A binder at this site has to cover a patch of leucine, methionine and tyrosine side chains on neighbouring helices while accommodating the acidic and basic groups around it. The patch belongs to a HEAT repeat domain-containing protein from Nitrospira sp., and the binder is a helical miniprotein of 67 residues. All structures and binding outcomes here are computed estimates, and none has been measured.

Target sequence: MRSVFFIVVGIFFGGCDSYTSPHQQFFEKPPDVQASEIHHYPLDEQISLMILGMQQEPPQNGLVAEVAKNGEVVLPTLLHRLPIVEDEHQLGAILYCLLEIDLRHYEWKNDPKYVPLLQQELAKMTDSALRQEATRAVLSGAASHSNFEKRPSD

Starting binder: SRIERRAEAAIAFVRFFVRAYGLDIDDDEIRRIVARVFAEAIRSGGDPADVARPVMDTIIRRAYKRR

Here is the predicted structure of the unmutated complex.
């Protein structure tokens, strides 16, 4: 675990008062209430709460599962967050959610639209080491799945 | 097979996650956890897609139980 991190959420330029209160109060609630309430937020805020939840002790991996229930609908938003992650911890939360979606909700690895899109967003990452590790962690199986999915009988 | 590919993908992601989160879990333990969860799923007739959550739950639970 990274020893020093802080939550940098809730201050958005958008002239909105909605970003400051929900973050603080959200994590004071029990985990089962967090999992229920996260669905009430816009998709981008759900992803932010999920990332912050994975920084808790212990990590609130149940929030990842809840965000993943959005299925295909949340994929564009998740993918757009990839180039702006600040560290491998945030990256891990997003990749976890992407894999949870593929495994349980929408097999995006088998959709010819999404693997190239993921590769495009990963290519925008400025940290080449993080980019390389993310690619290995999430796409090595996708390449194998893509080859198998193109076979006529399997 | 599809099960073997999912197990290797799970191992690859868990290695990354363990490193990213600084967890004190070595590669042999990762492989044992993945193997155990997949064996349980097969034994119970479960869907291999259901194994990712139990693996991650196990990893997190072990990493944060050590005191």
């Amino acid at each position: 675990m990274r020893s020093v991190f802080f939550i940098v959420v809730g201050i958005f330029f958008g002239g909105c008062d909605s970003y400051t209160s929900p973050h603080q109060q959200f994590f004071e609630k029990p985990p089962d209430v967090q999992a229920s309430e996260i669905h009430h937020y816009p998709l981008d805020e759900q992803i932010s709460l999920m990332i912050l939840g994975m920084q808790q002790e212990p990590p609130q991996n149940g929030l990842v599962a809840e965000v993943a229930k959005n299925g295909e609908v949340v994929l564009p938003t998740l993918l757009h967050r990839l180039p702006i992650v600040e560290d491998e911890h945030q990256l891990g939360a997003i990749l976890y959610c992407l894999l949870e979606i593929d495994l349980r909700h929408y097999e995006w690895k088998n959709d010819p639209k999404y693997v190239p899109l993921l590769q495009q967003e990963l290519a925008k990452m400025t940290d080449s080491a993080l980019r390389q590790e993310a690619t290995r962690a999430v796409l090595s199986g996708a390449a194998s799945h893509s080859n198998f999915e193109k076979r006529p009988s399997d | 097979s599809r099960i073997e590919r999912r197990a290797e993908a799970a191992i690859a992601f868990v290695r990354f996650f363990v490193r990213a989160y600084g967890l004190d879990i070595d590669d042999d333990e990762i492989r044992r956890i993945v193997a155990r969860v997949f064996a349980e799923a097969i034994r119970s007739g479960g869907d291999p897609a259901d194994v990712a959550r139990p693996v991650m739950d196990t990893i997190i639970r072990r990493a944060y139980k050590r005191r």

Each mutant is made from the baseline, the best binder so far, and compared with it. Every edit is on the binder.

The first mutant is Y64W. The binder's Tyr64 sits in a loop and rests on the target's Glu57, Pro58 and Pro59. The edit loosens the predicted grip, and the baseline stays. Tryptophan touches the same residues, so the contacts leave the loss unexplained.

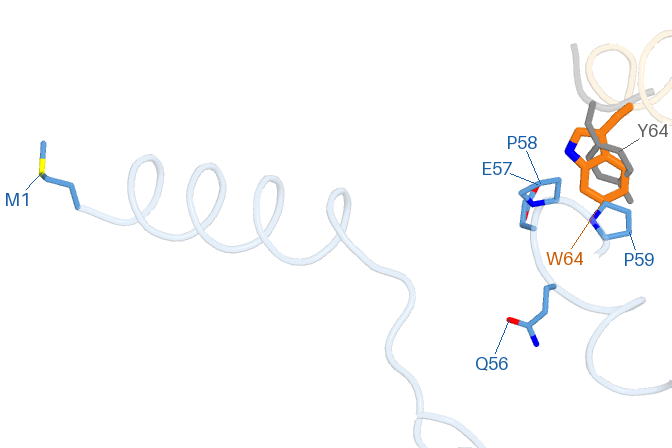
Y64W beside the target's Glu57, Pro58 and Pro59, with the old side chain gray, the new one orange and target residues blue. Throughout, dashed lines are the polar contacts of just the one model drawn; some don't hold up in repeat predictions, and the text doesn't count them.

Next come F16L and D50N. Phe16, on the binder's first helix, lies across the target's Leu91, Gly92, Leu95, Glu133 and Ala137, while loop residue Asp50 forms a salt bridge with the target's Arg104. Next to the baseline, this mutant is predicted to bind worse. Leu16 reaches only Ala137, and Asn50 makes a neutral hydrogen bond to Arg104. Reduced burial or the lost charge pair could be responsible.

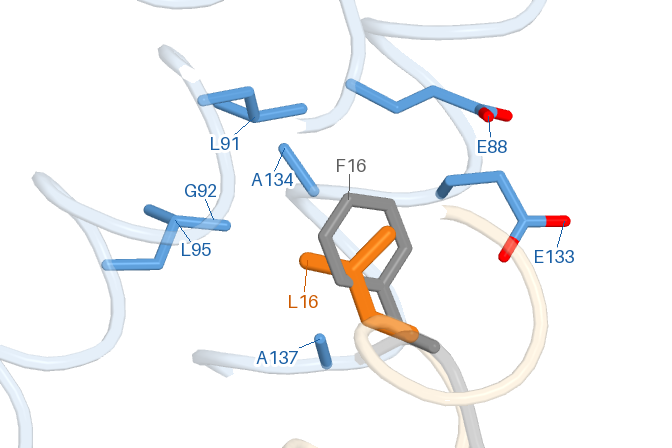
F16L with the target's Leu91, Gly92, Leu95, Glu133 and Ala137.

A20P and Y21F alter adjacent residues of the first helix. Ala20 touches the target's Glu88, and Tyr21 meets the target's Met54 and His89, hydrogen bonding to the His89 backbone. The pair strongly disfavors predicted binding, and no reliable complex emerges. Proline can disrupt a helix and phenylalanine lacks the hydroxyl, so either may contribute.

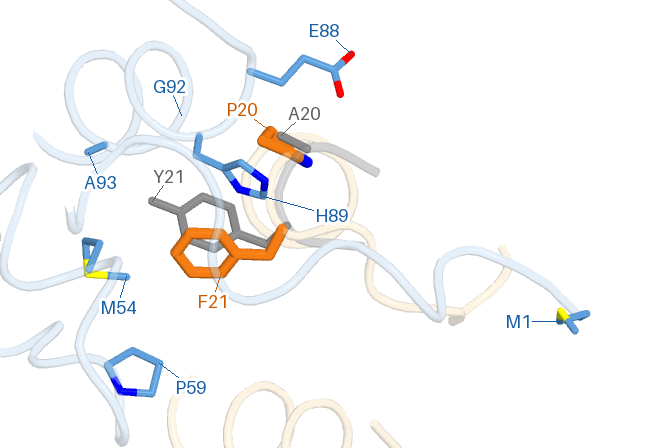
A20P and Y21F near the target's Met54, Glu88 and His89.

A49Y and D50E enlarge two binder loop residues: Ala49, which grazes the target's Leu103 and Arg104, and Asp50, the salt-bridge partner of Arg104. The modelled grip loosens. Tyr49 still hardly reaches the target, and Glu50 keeps the bridge and adds some packing, so the contacts offer no clear cause.

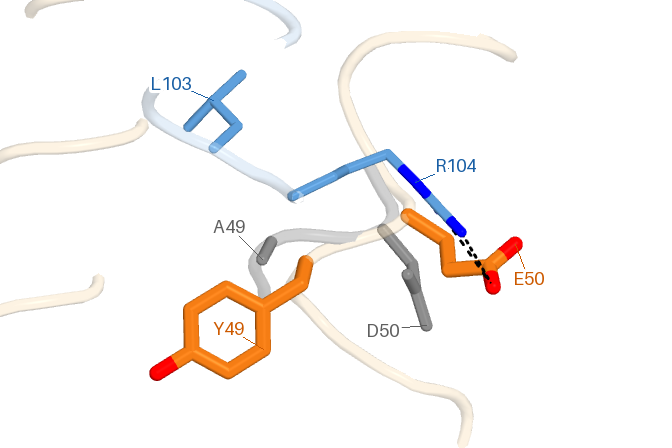
A49Y and D50E beside the target's Leu103 and Arg104.

F13W and F16M change two rings on the first helix. Phe13 sits against the target's Leu95, Tyr96, Leu99 and Ala137, next to the stretch from Leu91 to Leu95 that Phe16 covers. This mutant is predicted to bind far worse than the baseline, and its placement is uncertain. Tryptophan may be too bulky, or flexible methionine a poor substitute for a flat ring.

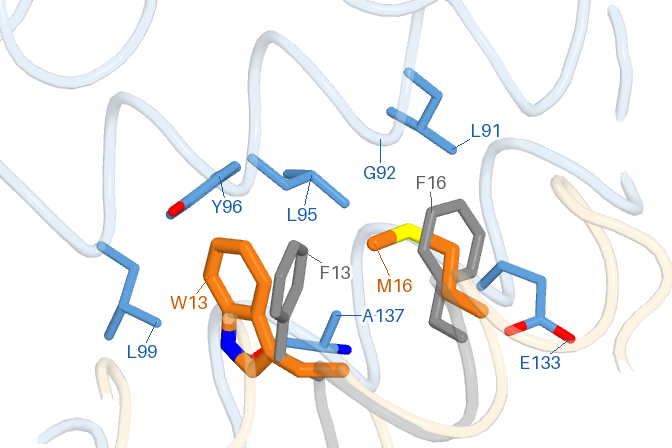
F13W and F16M with the target's Leu91, Gly92, Leu95, Tyr96 and Leu99.

A9E and R53D introduce two acids. Ala9, on the first helix, just brushes the target's Ala137, and Arg53, on the third, lies loosely by the target's Asn61, Ala65, Tyr96 and Glu100. The edits strongly favor predicted binding, and both enter the baseline. Glu9 forms a salt bridge with the target's Lys109 and touches its Gly141, while Asp53 pairs with its Arg104. These charge pairs plausibly outweigh the closeness of Asp53 to Glu100 and the loss of bridges from the binder's Arg2 and Arg6 to the target's Glu107. The credit cannot be divided between the edits.

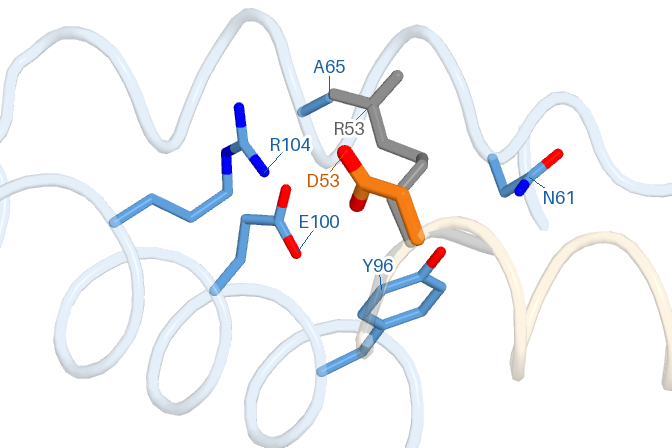
R53D among the target's Asn61, Ala65, Tyr96, Glu100 and Arg104.

R5L and E9Q remove two charges from the first helix. Arg5 and Glu9 both touch the target's Gly141, and Glu9 also pairs with the target's Lys109. The predicted hold weakens. Both replacements still meet Gly141, but the Lys109 bridge is gone, as is a hydrogen bond from the binder's Tyr21 to the target's His89. The result is consistent with a useful charge at position 9, though R5L may share the cost.

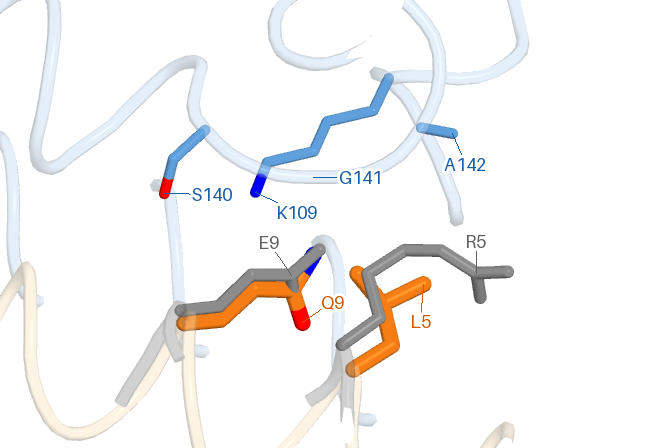
R5L and E9Q near the target's Lys109, Ser140 and Gly141.

F13L is combined with Y21F. In this baseline Phe13 covers the target's Leu95, Tyr96 and Leu99, and Tyr21 touches the target's Met54, Pro59 and His89, with hydrogen bonds to His89. Against the baseline, computed binding is far worse, and the mutant has no dependable docked position. The loss of a ring and the loss of a hydroxyl are both candidate causes.

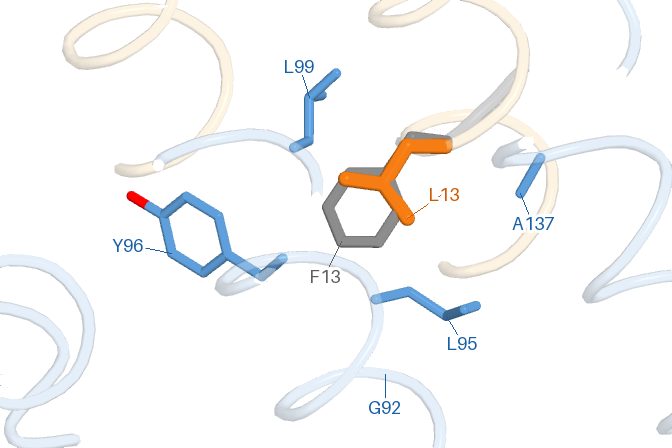
F13L with the target's Gly92, Leu95, Tyr96 and Leu99.

Y21F alone removes just the hydroxyl of the tyrosine that hydrogen bonds to the target's His89. The edit strongly disfavors binding in the model. Phe21 lies against the target's Met54, His89 and Gly92, but makes no hydrogen bond and loses touch with Pro59. The hydroxyl probably anchors this end of the helix, and its removal could be enough to account for the earlier mutants containing Y21F.

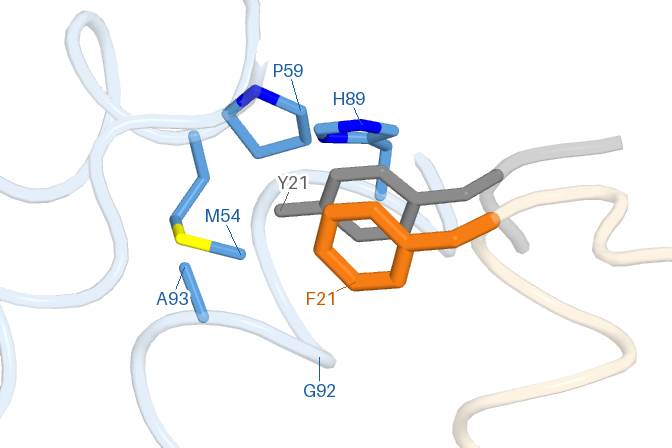
Y21F beside the target's Met54, Pro59, His89 and Gly92.

R5T and Y64L act near opposite ends of the binder chain. Arg5 touches the target's Gly141, and Tyr64 lies on the target's Glu57, Pro58 and Pro59. The predicted grip loosens greatly, leaving no trustworthy complex to inspect. Leucine may lose the favorable stacking of a ring on proline, and threonine may weaken the first helix.

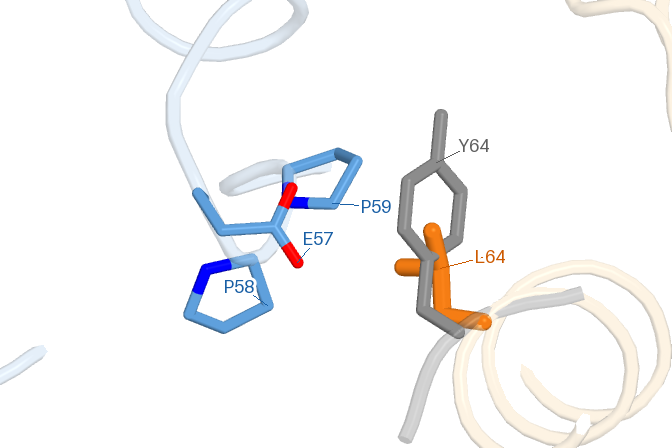
Y64L beside the target's Glu57, Pro58 and Pro59.

A10V enlarges a first-helix alanine that has no consistent contact with the target. The mutant is predicted to bind better than the baseline and replaces it. Val10 lightly touches the target's Leu99 and Leu103, and the binder's Arg2 and Arg6 regain their bridges to the target's Glu107. However, the binder's Glu9 nears the target's Asp102, and its Tyr21 loses contact with Met54 and its hydrogen bonds to His89. A small shift in how the helix sits may underlie the gain, but these mixed changes do not settle it.

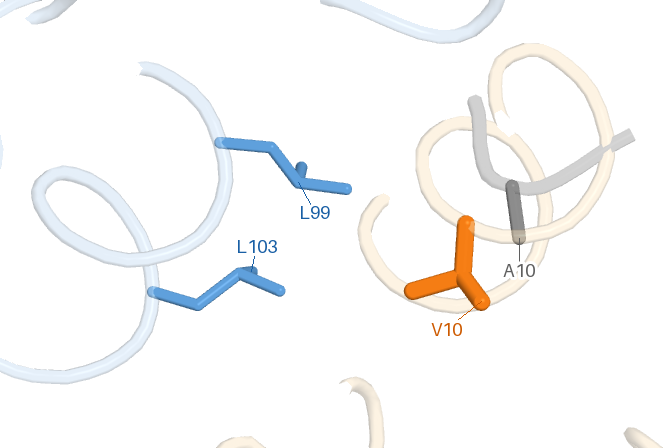
A10V near the target's Leu99 and Leu103.

I60F puts a ring on the third helix, where Ile60 meets the target's Pro59 and Asn61. The edit strongly disfavors predicted binding. Phe60 keeps those contacts and reaches the target's Met54, while the binder's Phe17 gains contact with the target's Gly92 and Tyr96. Crowding is possible, since the added contacts bring no benefit.

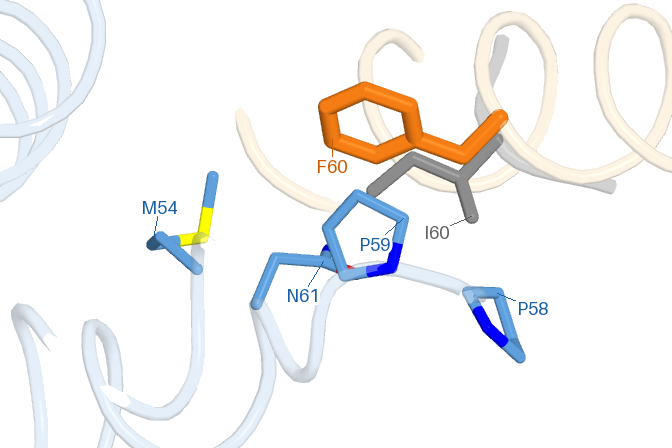
I60F with the target's Met54, Pro58, Pro59 and Asn61.

F13L is now made alone, at the ring that spans the target's Gly92, Leu95, Tyr96 and Leu99. The modelled grip becomes much looser. Leu13 keeps these neighbours except Gly92, and smaller shifts appear elsewhere. Glycine leaves a shallow hollow on a helix surface, which a flat ring probably fills better than a branched side chain.

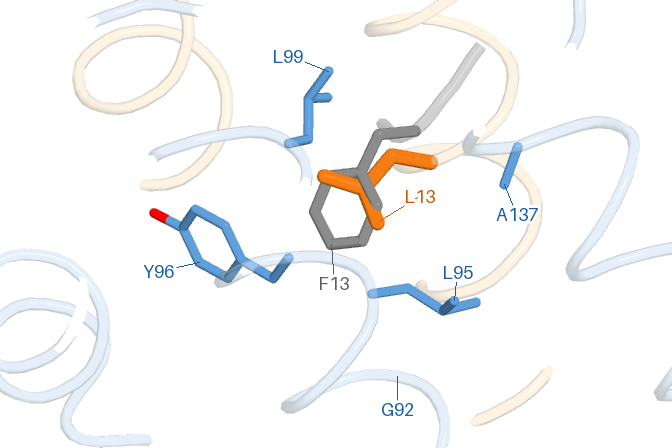
F13L against the target's Gly92, Leu95, Tyr96, Leu99 and Ala137.

F17L accompanies I60F. Phe17, on the first helix, touches the target's Met54, and Ile60 touches the target's Pro59 and Asn61. Compared with the baseline, the mutant is expected to bind worse. Leu17 trades Met54 for the target's Gly92, and Phe60 again reaches Met54. The loss is milder than with I60F alone, which suggests that two rings compete for room here.

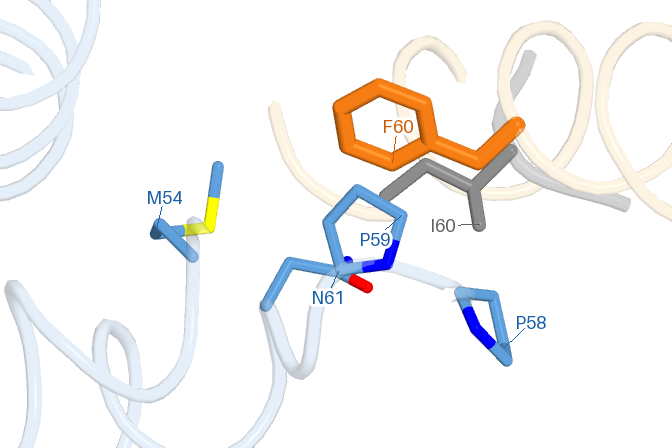
I60F near the target's Met54, Pro59 and Asn61.

The next mutant carries F16Y and D47N. Phe16 now touches the target's Glu88, Leu91, Gly92, Leu95 and Glu133, while the binder's loop residue Asp47 has no lasting partner. The edits have a roughly neutral influence on predicted binding and are not kept. Tyr16 preserves the packing and hydrogen bonds to the Glu88 backbone, and Asn47 stays clear of the target. The new bond may only repay the cost of taking the hydroxyl out of water.

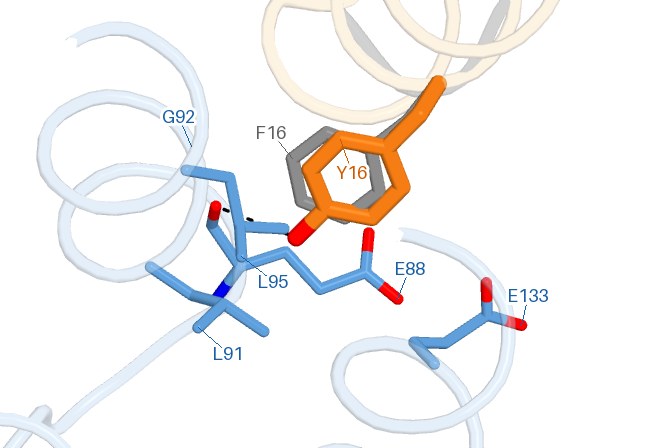
F16Y with the target's Glu88, Leu91, Gly92, Leu95 and Glu133.

R15K and A52L follow. Arg15, on the first helix, makes no regular contact, and Ala52, on the third, only skims the target's Tyr96, Glu100 and Leu103. The predicted grip tightens, and this mutant becomes the baseline. Leu52 settles against those residues and the target's Leu99. Lys15 touches the target's Glu133 but lies near the like-charged Arg136. The binder's Glu9 and Ala12 gain contact with the target's Ala137 and Arg136 respectively, while its Arg6 gives up the Glu107 bridge. Leucine filling a nonpolar gap is a plausible reason, although neither edit is tested alone.

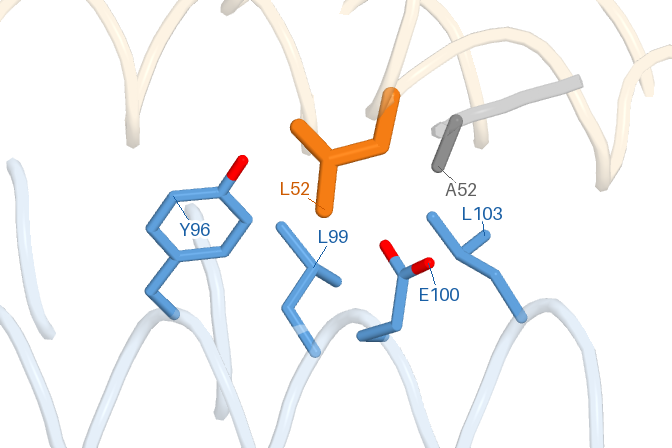
A52L among the target's Tyr96, Leu99, Glu100 and Leu103.

F16Y is made by itself in this baseline, where Phe16 rests on the target's Leu91, Gly92, Leu95, Leu130 and Ala134. The mutant is predicted to bind about as well as the baseline, which stays. Tyr16 again bonds to the target's Glu88 backbone but lets go of Leu91. The ring appears to do the work, with little net effect from the hydroxyl.

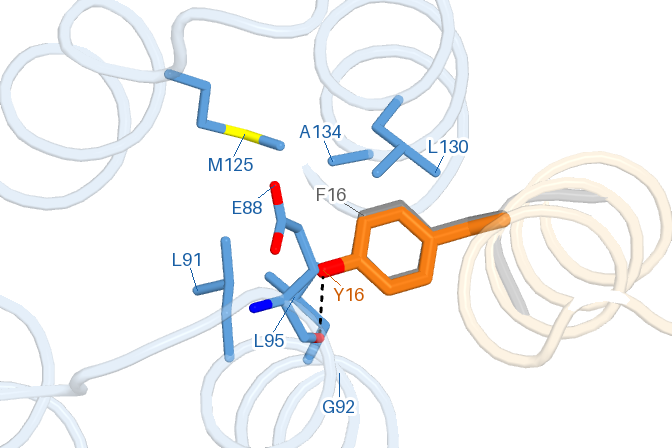
F16Y with the target's Glu88, Leu91, Leu95, Leu130 and Ala134.

R6Q is paired with F16Y. Arg6, on the first helix, bridges to the target's Asp102, touches its Leu103 and lies near its Lys109, while Phe16 covers the surface around the target's Gly92. The pair leaves computed binding about level and is not adopted. Gln6 retains only Leu103, and Tyr16 behaves as before. Losing an attraction to Asp102 and a repulsion from Lys109 may roughly cancel.

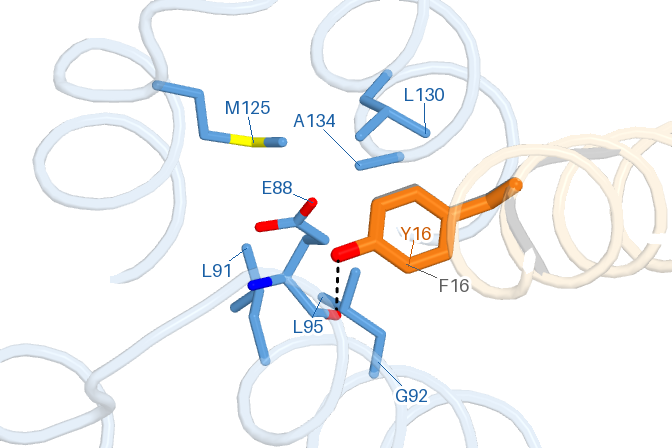
F16Y near the target's Glu88, Gly92, Leu95, Met125 and Leu130.

The best design overall carries A9E, A10V, R15K, A52L and R53D. It is predicted to bind far better than the starting binder, and its interface is modelled with confidence.

Final binder: SRIERRAEEVIAFVKFFVRAYGLDIDDDEIRRIVARVFAEAIRSGGDPADVLDPVMDTIIRRAYKRR

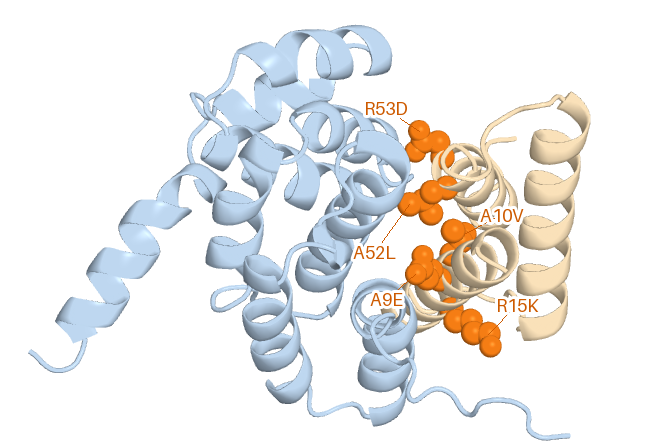
The final complex, with the target pale blue, the binder pale orange and side chains that differ from the start shown as orange spheres.

The predictions favor aromatic rings at binder positions 13 and 16, covering the target's surface around Gly92 and Leu95. Phenylalanine is preferred at 13, while phenylalanine and tyrosine serve about equally at 16. Position 21 favors tyrosine for its hydroxyl, although the partner varies: the target's His89 earlier and its Met54 backbone in the final model. The binder's Ile60 and Tyr64 are best retained against the target's Pro59 loop.

Beside this core, the models favor valine at binder position 10 and leucine at 52, facing the target's Leu99 and Leu103. They also favor acids at 9, opposite the target's Lys109, and at 50 and 53, opposite its Arg104. The evidence for 9, 50, 52 and 53 comes from paired edits, so their individual value is less certain.

The predictions argue against leucine at 13, phenylalanine at 21 or 60, and tryptophan at 64, each of which lowers computed binding on its own. On this target, an extra contact or hydrogen bond does not by itself improve predicted binding, and bulk seems to help only where there is room for it.